Designing a nanobody against oncomodulin

A phenylalanine, set in a helix among isoleucines and acidic residues, marks the site this nanobody covers on oncomodulin, a small calcium-binding protein. All structures and binding outcomes here are computed predictions, not measured values.

The target sequence: MSITDILSADDIAAALQECQDPDTFEPQKFFQTSGLSKMSASQLKDIFQFIDNDQSGYLDEDELKYFLQRFQSDARELTESETKSLMDAADNDGDGKIGADEFQEMVHS

The starting nanobody: EVQLVESGGGLVQPGRSLTLSCAASGFTPRDFIMGWYRQAPGKQRELVAAILGTLTKYADSVKGRFTISRDNAKNSIYLQMNSLRPEDTALYYCAALQVRYRGRTEYWGQGTQVTVSS

Modelled complex:
């Protein structure tokens, strides 16, 4: 079983390959190549709840460094620079946390 | 502890319908990817249908005939199998996937046999 039982395995593999080197992760390109950008707001909130499996209702910077590993278990960690960039892109209220609404808005921006 | 218990399998004639049920305990089904997999004799296990919240995905061989659904109140998922064919004969497994922050866990049921034969 994998998240690719719900998502496209080919699209996820392509998205991860595009950012396999450190400091090459670009959030909007990842969302487009992976197919996440084509999903509805409700579907993205379901994906968010799966990613946030500690049930906190949000992702913080410590959790974001493992973002790619949610899609493939042996994927690399995000660099500190990439993690901060992802947080800055999504954290609309400046509280250092990404909720389900902010995630959906970031994916569709 | 997570437990998955399938039921509803049996022997049916081609063109008939069955509903499979999978009762889950020890977790909330919405937070897991859940699905039905099948293994026919001499073949590899294959995905039949998967669900996460409102997202669903089906194997091409069952699209339009099978429907996966979820009932959160009963902590269960279902597979409605219509227009059954002999090639649908298999052992059907319920499965769940949880991805934790630094790991992943798969849970599998024992399987329920579906036999489609004249």
């Amino acid at each position: 079983m994998s998240i690719t039982d719900i998502l496209s395995a080919d699209d996820i593999a392509a998205a991860l390959q595009e950012c396999q080197d450190p400091d090459t992760f670009e959030p909007q390109k990842f969302f487009q190549t992976s197919g996440l950008s084509k999903m509805s707001a409700s579907q993205l909130k379901d994906i968010f709840q799966f990613i946030d499996n500690d049930q906190s209702g949000y992702l913080d910077e410590d959790e974001l460094k493992y973002f790619l590993q949610r899609f493939q278990s042996d994927a690399r960690e995000l660099t500190e620079s990439e993690t901060k960039s992802l947080m800055d892109a999504a954290d609309n209220d400046g509280d250092g946390k990404i909720g389900a609404d902010e995630f959906q808005e970031m994916v569709h921006s | 502890e997570v437990q998955l218990v399938e039921s509803g399998g049996g022997l049916v004639q081609p063109g008939r319908s069955l509903t499979l049920s999978c009762a889950a305990s020890g977790f909330t089904p919405r937070d897991f990817i859940m699905g039905w997999y099948r293994q026919a004799p001499g073949k590899q296990r294959e995905l039949v249908a998967a669900i996460l919240g409102t997202l669903t995905k089906y194997a091409d061989s069952v699209k339009g005939r099978f429907t996966i659904s979820r009932d959160n109140a009963k902590n269960s998922i279902y597979l409605q199998m219509n227009s059954l064919r002999p090639e649908d004969t298999a052992l059907y497994y319920c499965a769940a996937l949880q991805v934790r922050y630094r790991g992943r866990t798969e849970y599998w049921g024992q399987g329920t046999q579906v036999t489609v034969s004249s």

Numbering runs sequentially along each chain, not by an antibody scheme. At the start, all three binding loops (CDR1, CDR2 and CDR3) meet target Phe50, while the framework lies against target Met1 and Asp5. Every edit is to the nanobody, and each mutant builds on the best design so far.

What do p.Arg30Pro, p.Ile33Thr and p.Tyr101Thr do together? In CDR1, Arg30 forms a salt bridge with target Asp46, and Ile33 touches target Ile3, Ile6 and Phe50. In CDR3, Tyr101 rests against target Glu63 and Tyr66.

Result: The mutant ranks far lower than the start, and the model cannot place it confidently. Losing a charge pair and nonpolar surface together may be too costly, though no single edit can be blamed.

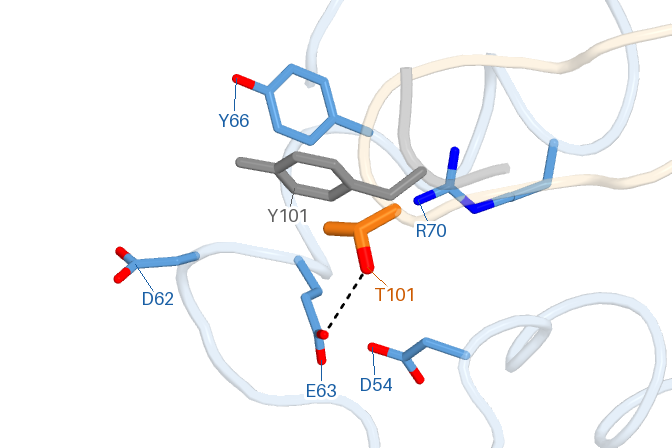
The p.Tyr101Thr edit, with the old side chain gray, the new one orange, and target residues including Glu63 and Tyr66 blue. These views use one predicted model apiece and draw its polar contacts as dashes; the text goes by what most predictions agree on, which may be fewer bonds.

How about p.Ala50Gly, p.Leu55Arg and p.Ala95Met? In CDR2, Ala50 touches target Asp5 and Ile6, and Leu55 meets target Ile6, Gln43 and Ile47. CDR3's Ala95 sits against target Met1.

Result: Predicted binding is far weaker, with no reliable pose. One plausible cause is the charge placed beside the target's isoleucines, but the other edits may contribute.

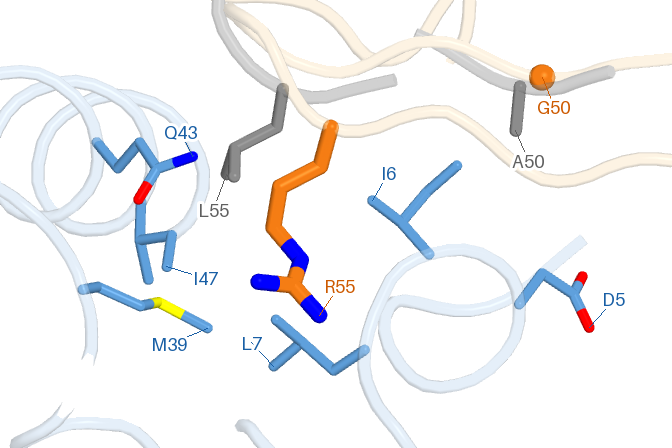
The p.Leu55Arg and p.Ala50Gly edits near target Asp5, Ile6, Gln43 and Ile47.

What does p.Tyr101Gln do alone? It replaces the ring lying against target Glu63 and Tyr66 with a flexible amide.

Result: It scores about level with the start, which stays the best design so far. Gln101 keeps both neighbours, and its backbone hydrogen-bonds to target Arg70, so the ring appears dispensable.

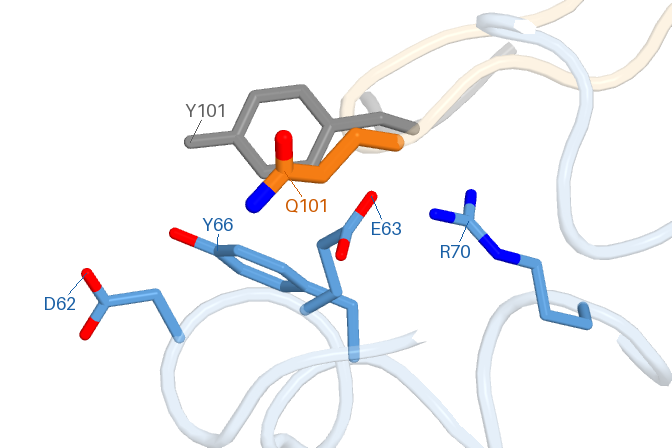
The p.Tyr101Gln edit beside target Glu63, Tyr66 and Arg70.

What follows from p.Gly35Asn with p.Leu52Arg? Gly35 in CDR1 only grazes target Met1, while Leu52 in CDR2 nestles among target Ile6, Ile47 and Phe50.

Result: This mutant is far less likely to bind, by the model, and its placement is uncertain. Burying arginine in a hydrophobic patch is probably expensive, although Asn35 could also crowd the interface.

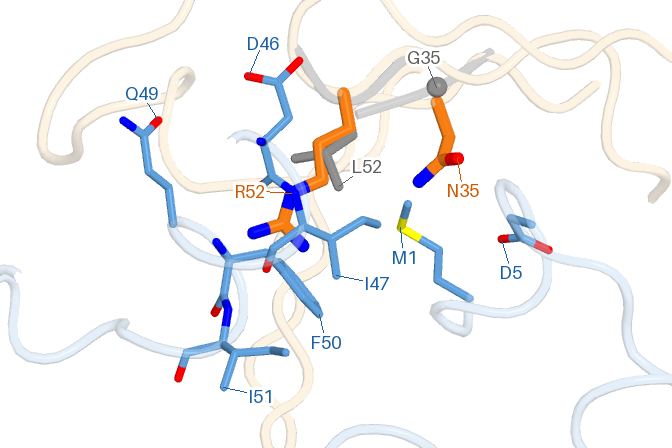
The p.Leu52Arg and p.Gly35Asn edits, laid onto the earlier design's pose, near target Met1, Ile47 and Phe50.

What happens with p.Arg104Ile? This CDR3 arginine donates a hydrogen bond to the backbone of target Met1.

Result: Predicted affinity rises, making this the best design so far. Ile104 leans on target Arg70 instead. Binder Val99 trades its backbone hydrogen bond to target Asn53 for packing, and binder Trp108 leaves target Met1. Removing a positive charge near the target's arginine may help, at least in this background.

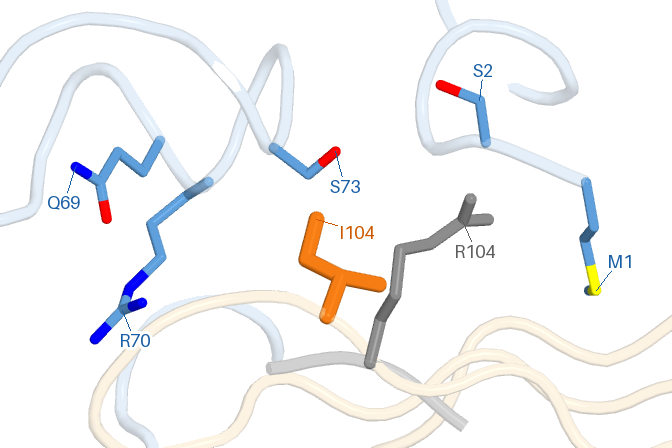
The p.Arg104Ile edit with target Met1, Arg70 and Ser73.

How do p.Ala50Phe and p.Glu106Arg fare? Ala50 sits close to target Asp5 and Ile6, and CDR3's Glu106 touches target Met1 and hydrogen-bonds to its backbone.

Result: The pair scores far below the best design so far and yields no trustworthy pose. The ring may not fit, and arginine cannot accept a hydrogen bond as glutamate does.

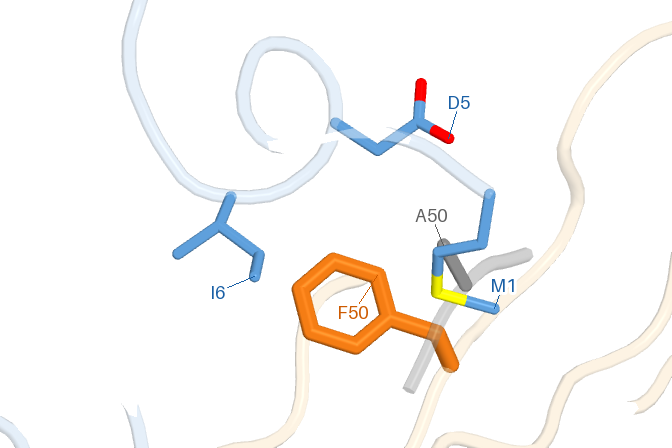
The p.Ala50Phe edit beside target Met1, Asp5 and Ile6.

What is the effect of p.Gly53Asp? This CDR2 glycine just brushes target Asp46.

Result: Predicted affinity falls. The new aspartate presses against target Asp46, and repulsion between their negative charges is the likely reason.

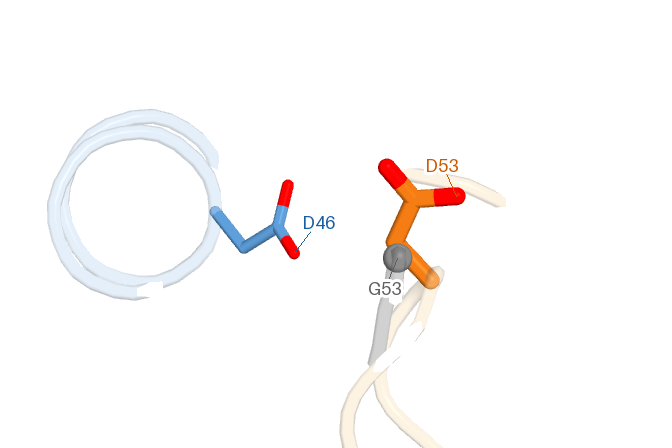
The p.Gly53Asp edit next to target Asp46.

What about p.Asp31Arg, p.Ile33Leu and p.Leu55Ile? CDR1's Asp31 touches target Gln55. Ile33 now meets target Met1, Ile3, Ile6 and Phe50, and Leu55 meets target Ile6, Met39, Gln43 and Ile47.

Result: The mutant ranks higher, and all three edits carry forward. Arg31 stays against target Gln55 and adds a hydrogen bond to the backbone of target Asp52, while Leu33 and Ile55 keep the same partners. Binder Leu52 loses contact with target Asp46, and binder Lys57 loses its bond to target Thr4. A positive charge plausibly suits this acidic stretch, but the three edits cannot be separated.

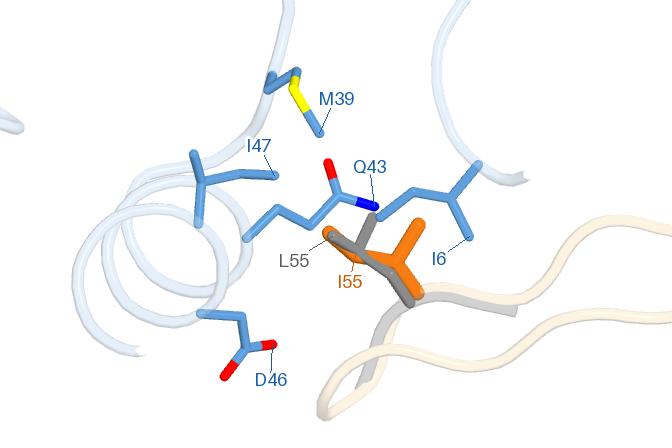
The p.Leu55Ile edit among target Ile6, Met39, Gln43 and Ile47.

Where do p.Val99Ser and p.Tyr101Trp lead? Val99 fits against target Phe50, Ile51, Asn53 and Arg70. Tyr101 touches target Tyr66 and bonds through its backbone to target Arg70.

Result: Predicted binding is weaker. Ser99 keeps target Phe50 and hydrogen-bonds to Arg70 but loses its other partners, and Trp101 shifts from target Tyr66 to Asp62 and Glu63. Either loss of packing could be responsible.

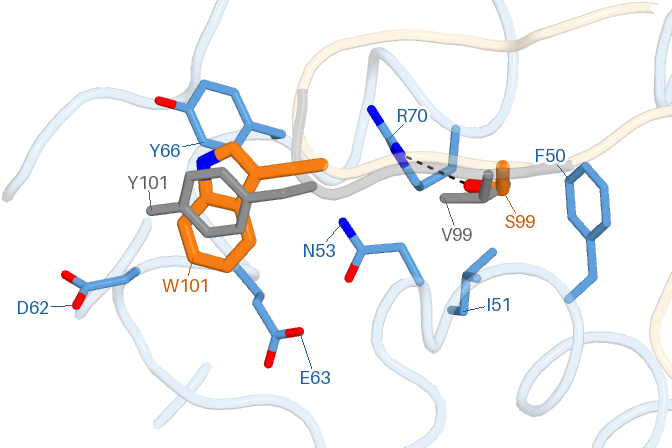
The p.Tyr101Trp and p.Val99Ser edits with target Phe50, Glu63, Tyr66 and Arg70.

What comes of p.Phe32Asp, p.Leu33Ile and p.Ile104Arg? Phe32 in CDR1 has no steady partner, Leu33 touches target Met1, Ile3, Ile6 and Phe50, and Ile104 touches target Arg70.

Result: The ranking hardly moves, and the edits are not kept. Asp32 only skims target Phe50, Ile33 lets go of target Met1, and Arg104 bonds to that methionine's backbone again. Binder Lys57 and Trp108 regain contacts, while binder Arg102 loses a salt bridge to target Glu77, so gains and losses may cancel.

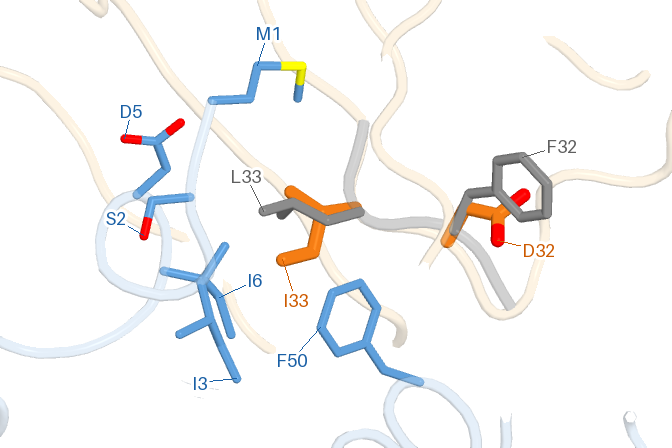
The p.Leu33Ile and p.Phe32Asp edits near target Ile3, Ile6 and Phe50.

How does p.Lys57Leu with p.Arg100Tyr compare? CDR2's Lys57 lies against target Ile6, and CDR3's Arg100 bonds through its backbone to target Arg70.

Result: Predicted affinity falls sharply. Yet Leu57 touches target Asp5 and Ile6, and Tyr100 keeps the backbone bond, so the contacts do not explain the drop. Removing two positive charges against an acidic target is one possibility.

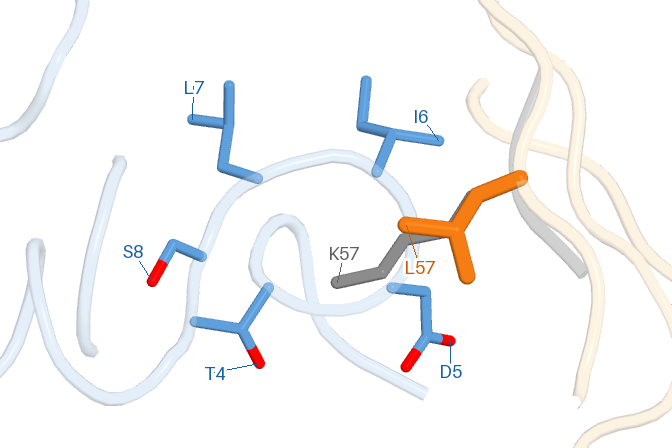
The p.Lys57Leu edit beside target Thr4, Asp5, Ile6 and Leu7.

What do p.Ile55Asn, p.Ala96Tyr and p.Val99Ile change? Ile55 covers target Ile6, Met39, Gln43 and Ile47. CDR3's Ala96 grazes target Met1, and Val99 meets target Phe50, Ile51, Asn53 and Arg70.

Result: The mutant ranks far lower. Asn55 hydrogen-bonds to target Gln43 but gives up Met39 and Ile47, Ile99 loses target Ile51, and Tyr96 still scarcely reaches the target. The salt bridge to target Glu77 also goes. Poorer hydrophobic packing is a likely contributor.

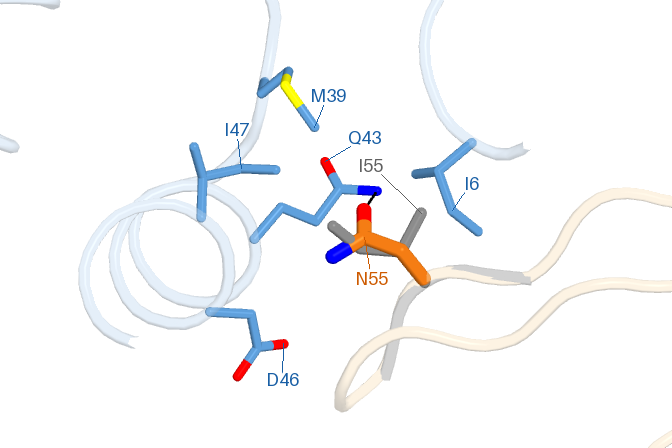
The p.Ile55Asn edit among target Ile6, Met39, Gln43 and Ile47.

What about p.Leu33Tyr, p.Ala96Ile and p.Arg102Tyr? Leu33 sits between the target's N-terminal residues and Phe50, Ala96 brushes target Met1, and Arg102 touches target Tyr66 while pairing with Glu77.

Result: By the model, binding is far less likely. Tyr33 and Ile96 keep the same neighbours, but Tyr102 cannot form the salt bridge, and binder Leu52 comes away from target Ile6 and Ile47. The larger ring at 33 may wedge the surfaces apart.

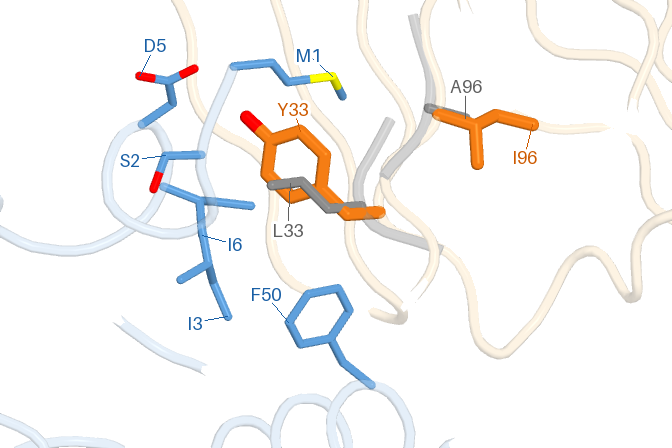
The p.Leu33Tyr and p.Ala96Ile edits near target Met1, Ile3, Ile6 and Phe50.

What does p.Ile104Arg do on its own? It restores the starting residue where isoleucine touches target Arg70.

Result: Predicted binding is about unchanged, so Ile104 stays. Arg104 bonds to the backbone of target Met1 and touches Ser73. Binder Lys57 and Trp108 regain contacts, while CDR3 loses links to target Asn53, Arg70 and Glu77. Isoleucine's earlier advantage seems to depend on the surrounding sequence.

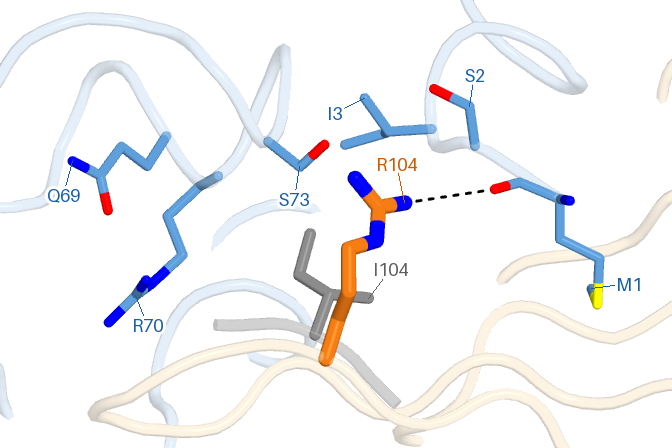
The p.Ile104Arg edit with target Met1, Arg70 and Ser73.

How do p.Leu33Ile and p.Ile104Thr fare together? Leu33 touches target Met1, Ile3, Ile6 and Phe50, and Ile104 rests on target Arg70.

Result: The mutant scores above the best design so far and replaces it. Ile33 drops target Met1, and Thr104 has no lasting target contact. Binder Leu52, Lys57 and Trp108 regain target Asp46, Thr4 and Met1, respectively. A small, neutral residue at 104 may let its neighbours settle, though neither edit is tested alone.

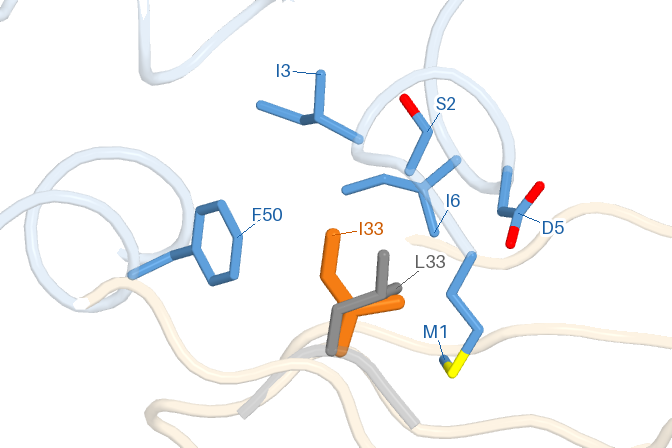
The p.Leu33Ile edit beside target Met1, Ile3, Ile6 and Phe50.

What happens with p.Arg30Ser and p.Ile33Leu? Arg30 pairs with target Asp46, and Ile33 meets target Ile3, Ile6 and Phe50.

Result: The mutant ranks about the same and is set aside. Ser30 has no steady partner, Leu33 exchanges target Ile3 for Met1, and binder Arg31 and Leu52 lose target Gln49 and Asp46, respectively. The salt bridge appears nonessential, perhaps because water competes for these charges.

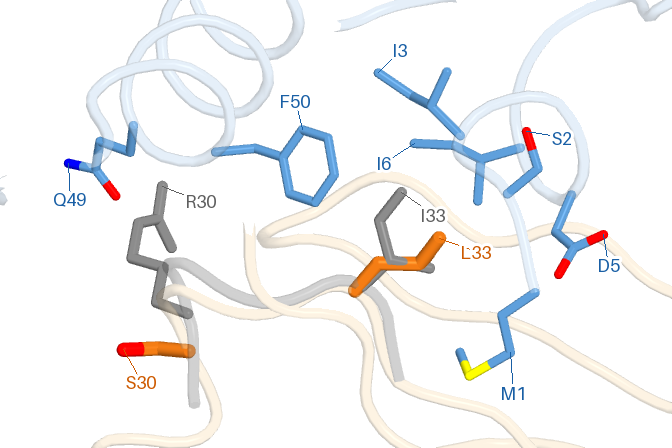
The p.Ile33Leu and p.Arg30Ser edits with target Met1, Ile6, Gln49 and Phe50.

What follows from p.Ile33Leu with p.Lys57Arg? Ile33 touches target Ile3, Ile6 and Phe50. Lys57 lies along target Asp5 and Ile6 and bonds to the backbone of target Thr4 and Leu7.

Result: Predicted affinity holds about steady, and neither edit is kept. Leu33 shifts as in the previous mutant, with the same losses nearby. Arg57 reproduces lysine's contacts, suggesting that either long, positive side chain serves.

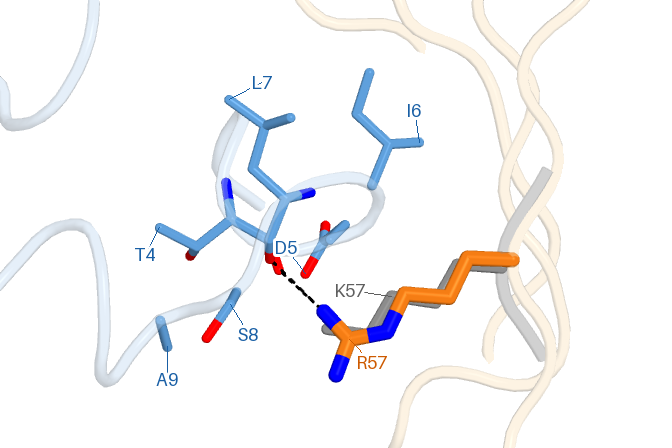
The p.Lys57Arg edit beside target Thr4, Asp5, Ile6 and Leu7.

The best design overall differs from the start by p.Asp31Arg, p.Leu55Ile and p.Arg104Thr. It ranks far higher than the start, and its interface is predicted with confidence.

Its sequence: EVQLVESGGGLVQPGRSLTLSCAASGFTPRRFIMGWYRQAPGKQRELVAAILGTITKYADSVKGRFTISRDNAKNSIYLQMNSLRPEDTALYYCAALQVRYRGTTEYWGQGTQVTVSS

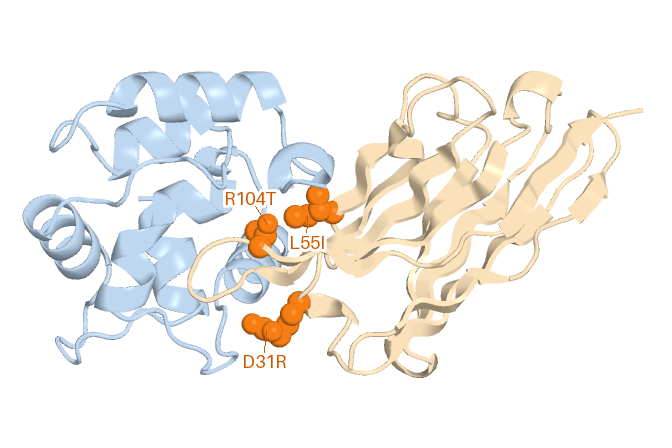
The final complex, with the target pale blue, the binder pale orange, and side chains that differ from the start as orange spheres.

Against oncomodulin, the predictions favor a centre of medium-sized aliphatic side chains. Binder Ile33, Leu52, Ile55, Leu97 and Val99 cover the patch around target Ile6, Ile47 and Phe50, with leucine or isoleucine workable at 33 and 55. Binder Tyr37, Glu106 and Trp108, with the small alanines at 50 and 95, cradle the target's N-terminus.

Around that centre, the top-ranked design has positive side chains at 31 and 57, bonding to the target's backbone, and at 102, pairing with target Glu77. It carries a small, neutral threonine at 104. Binder position 30 appears tolerant of serine, and 101 of glutamine.

The clearest thing to avoid is an acid at binder position 53, facing target Asp46. Less certainly, because these edits come in groups, the predictions also disfavor charged or polar residues in the hydrophobic centre, aromatic rings at binder positions 33 and 50, and the loss of positive charge at 57, 100 or 102.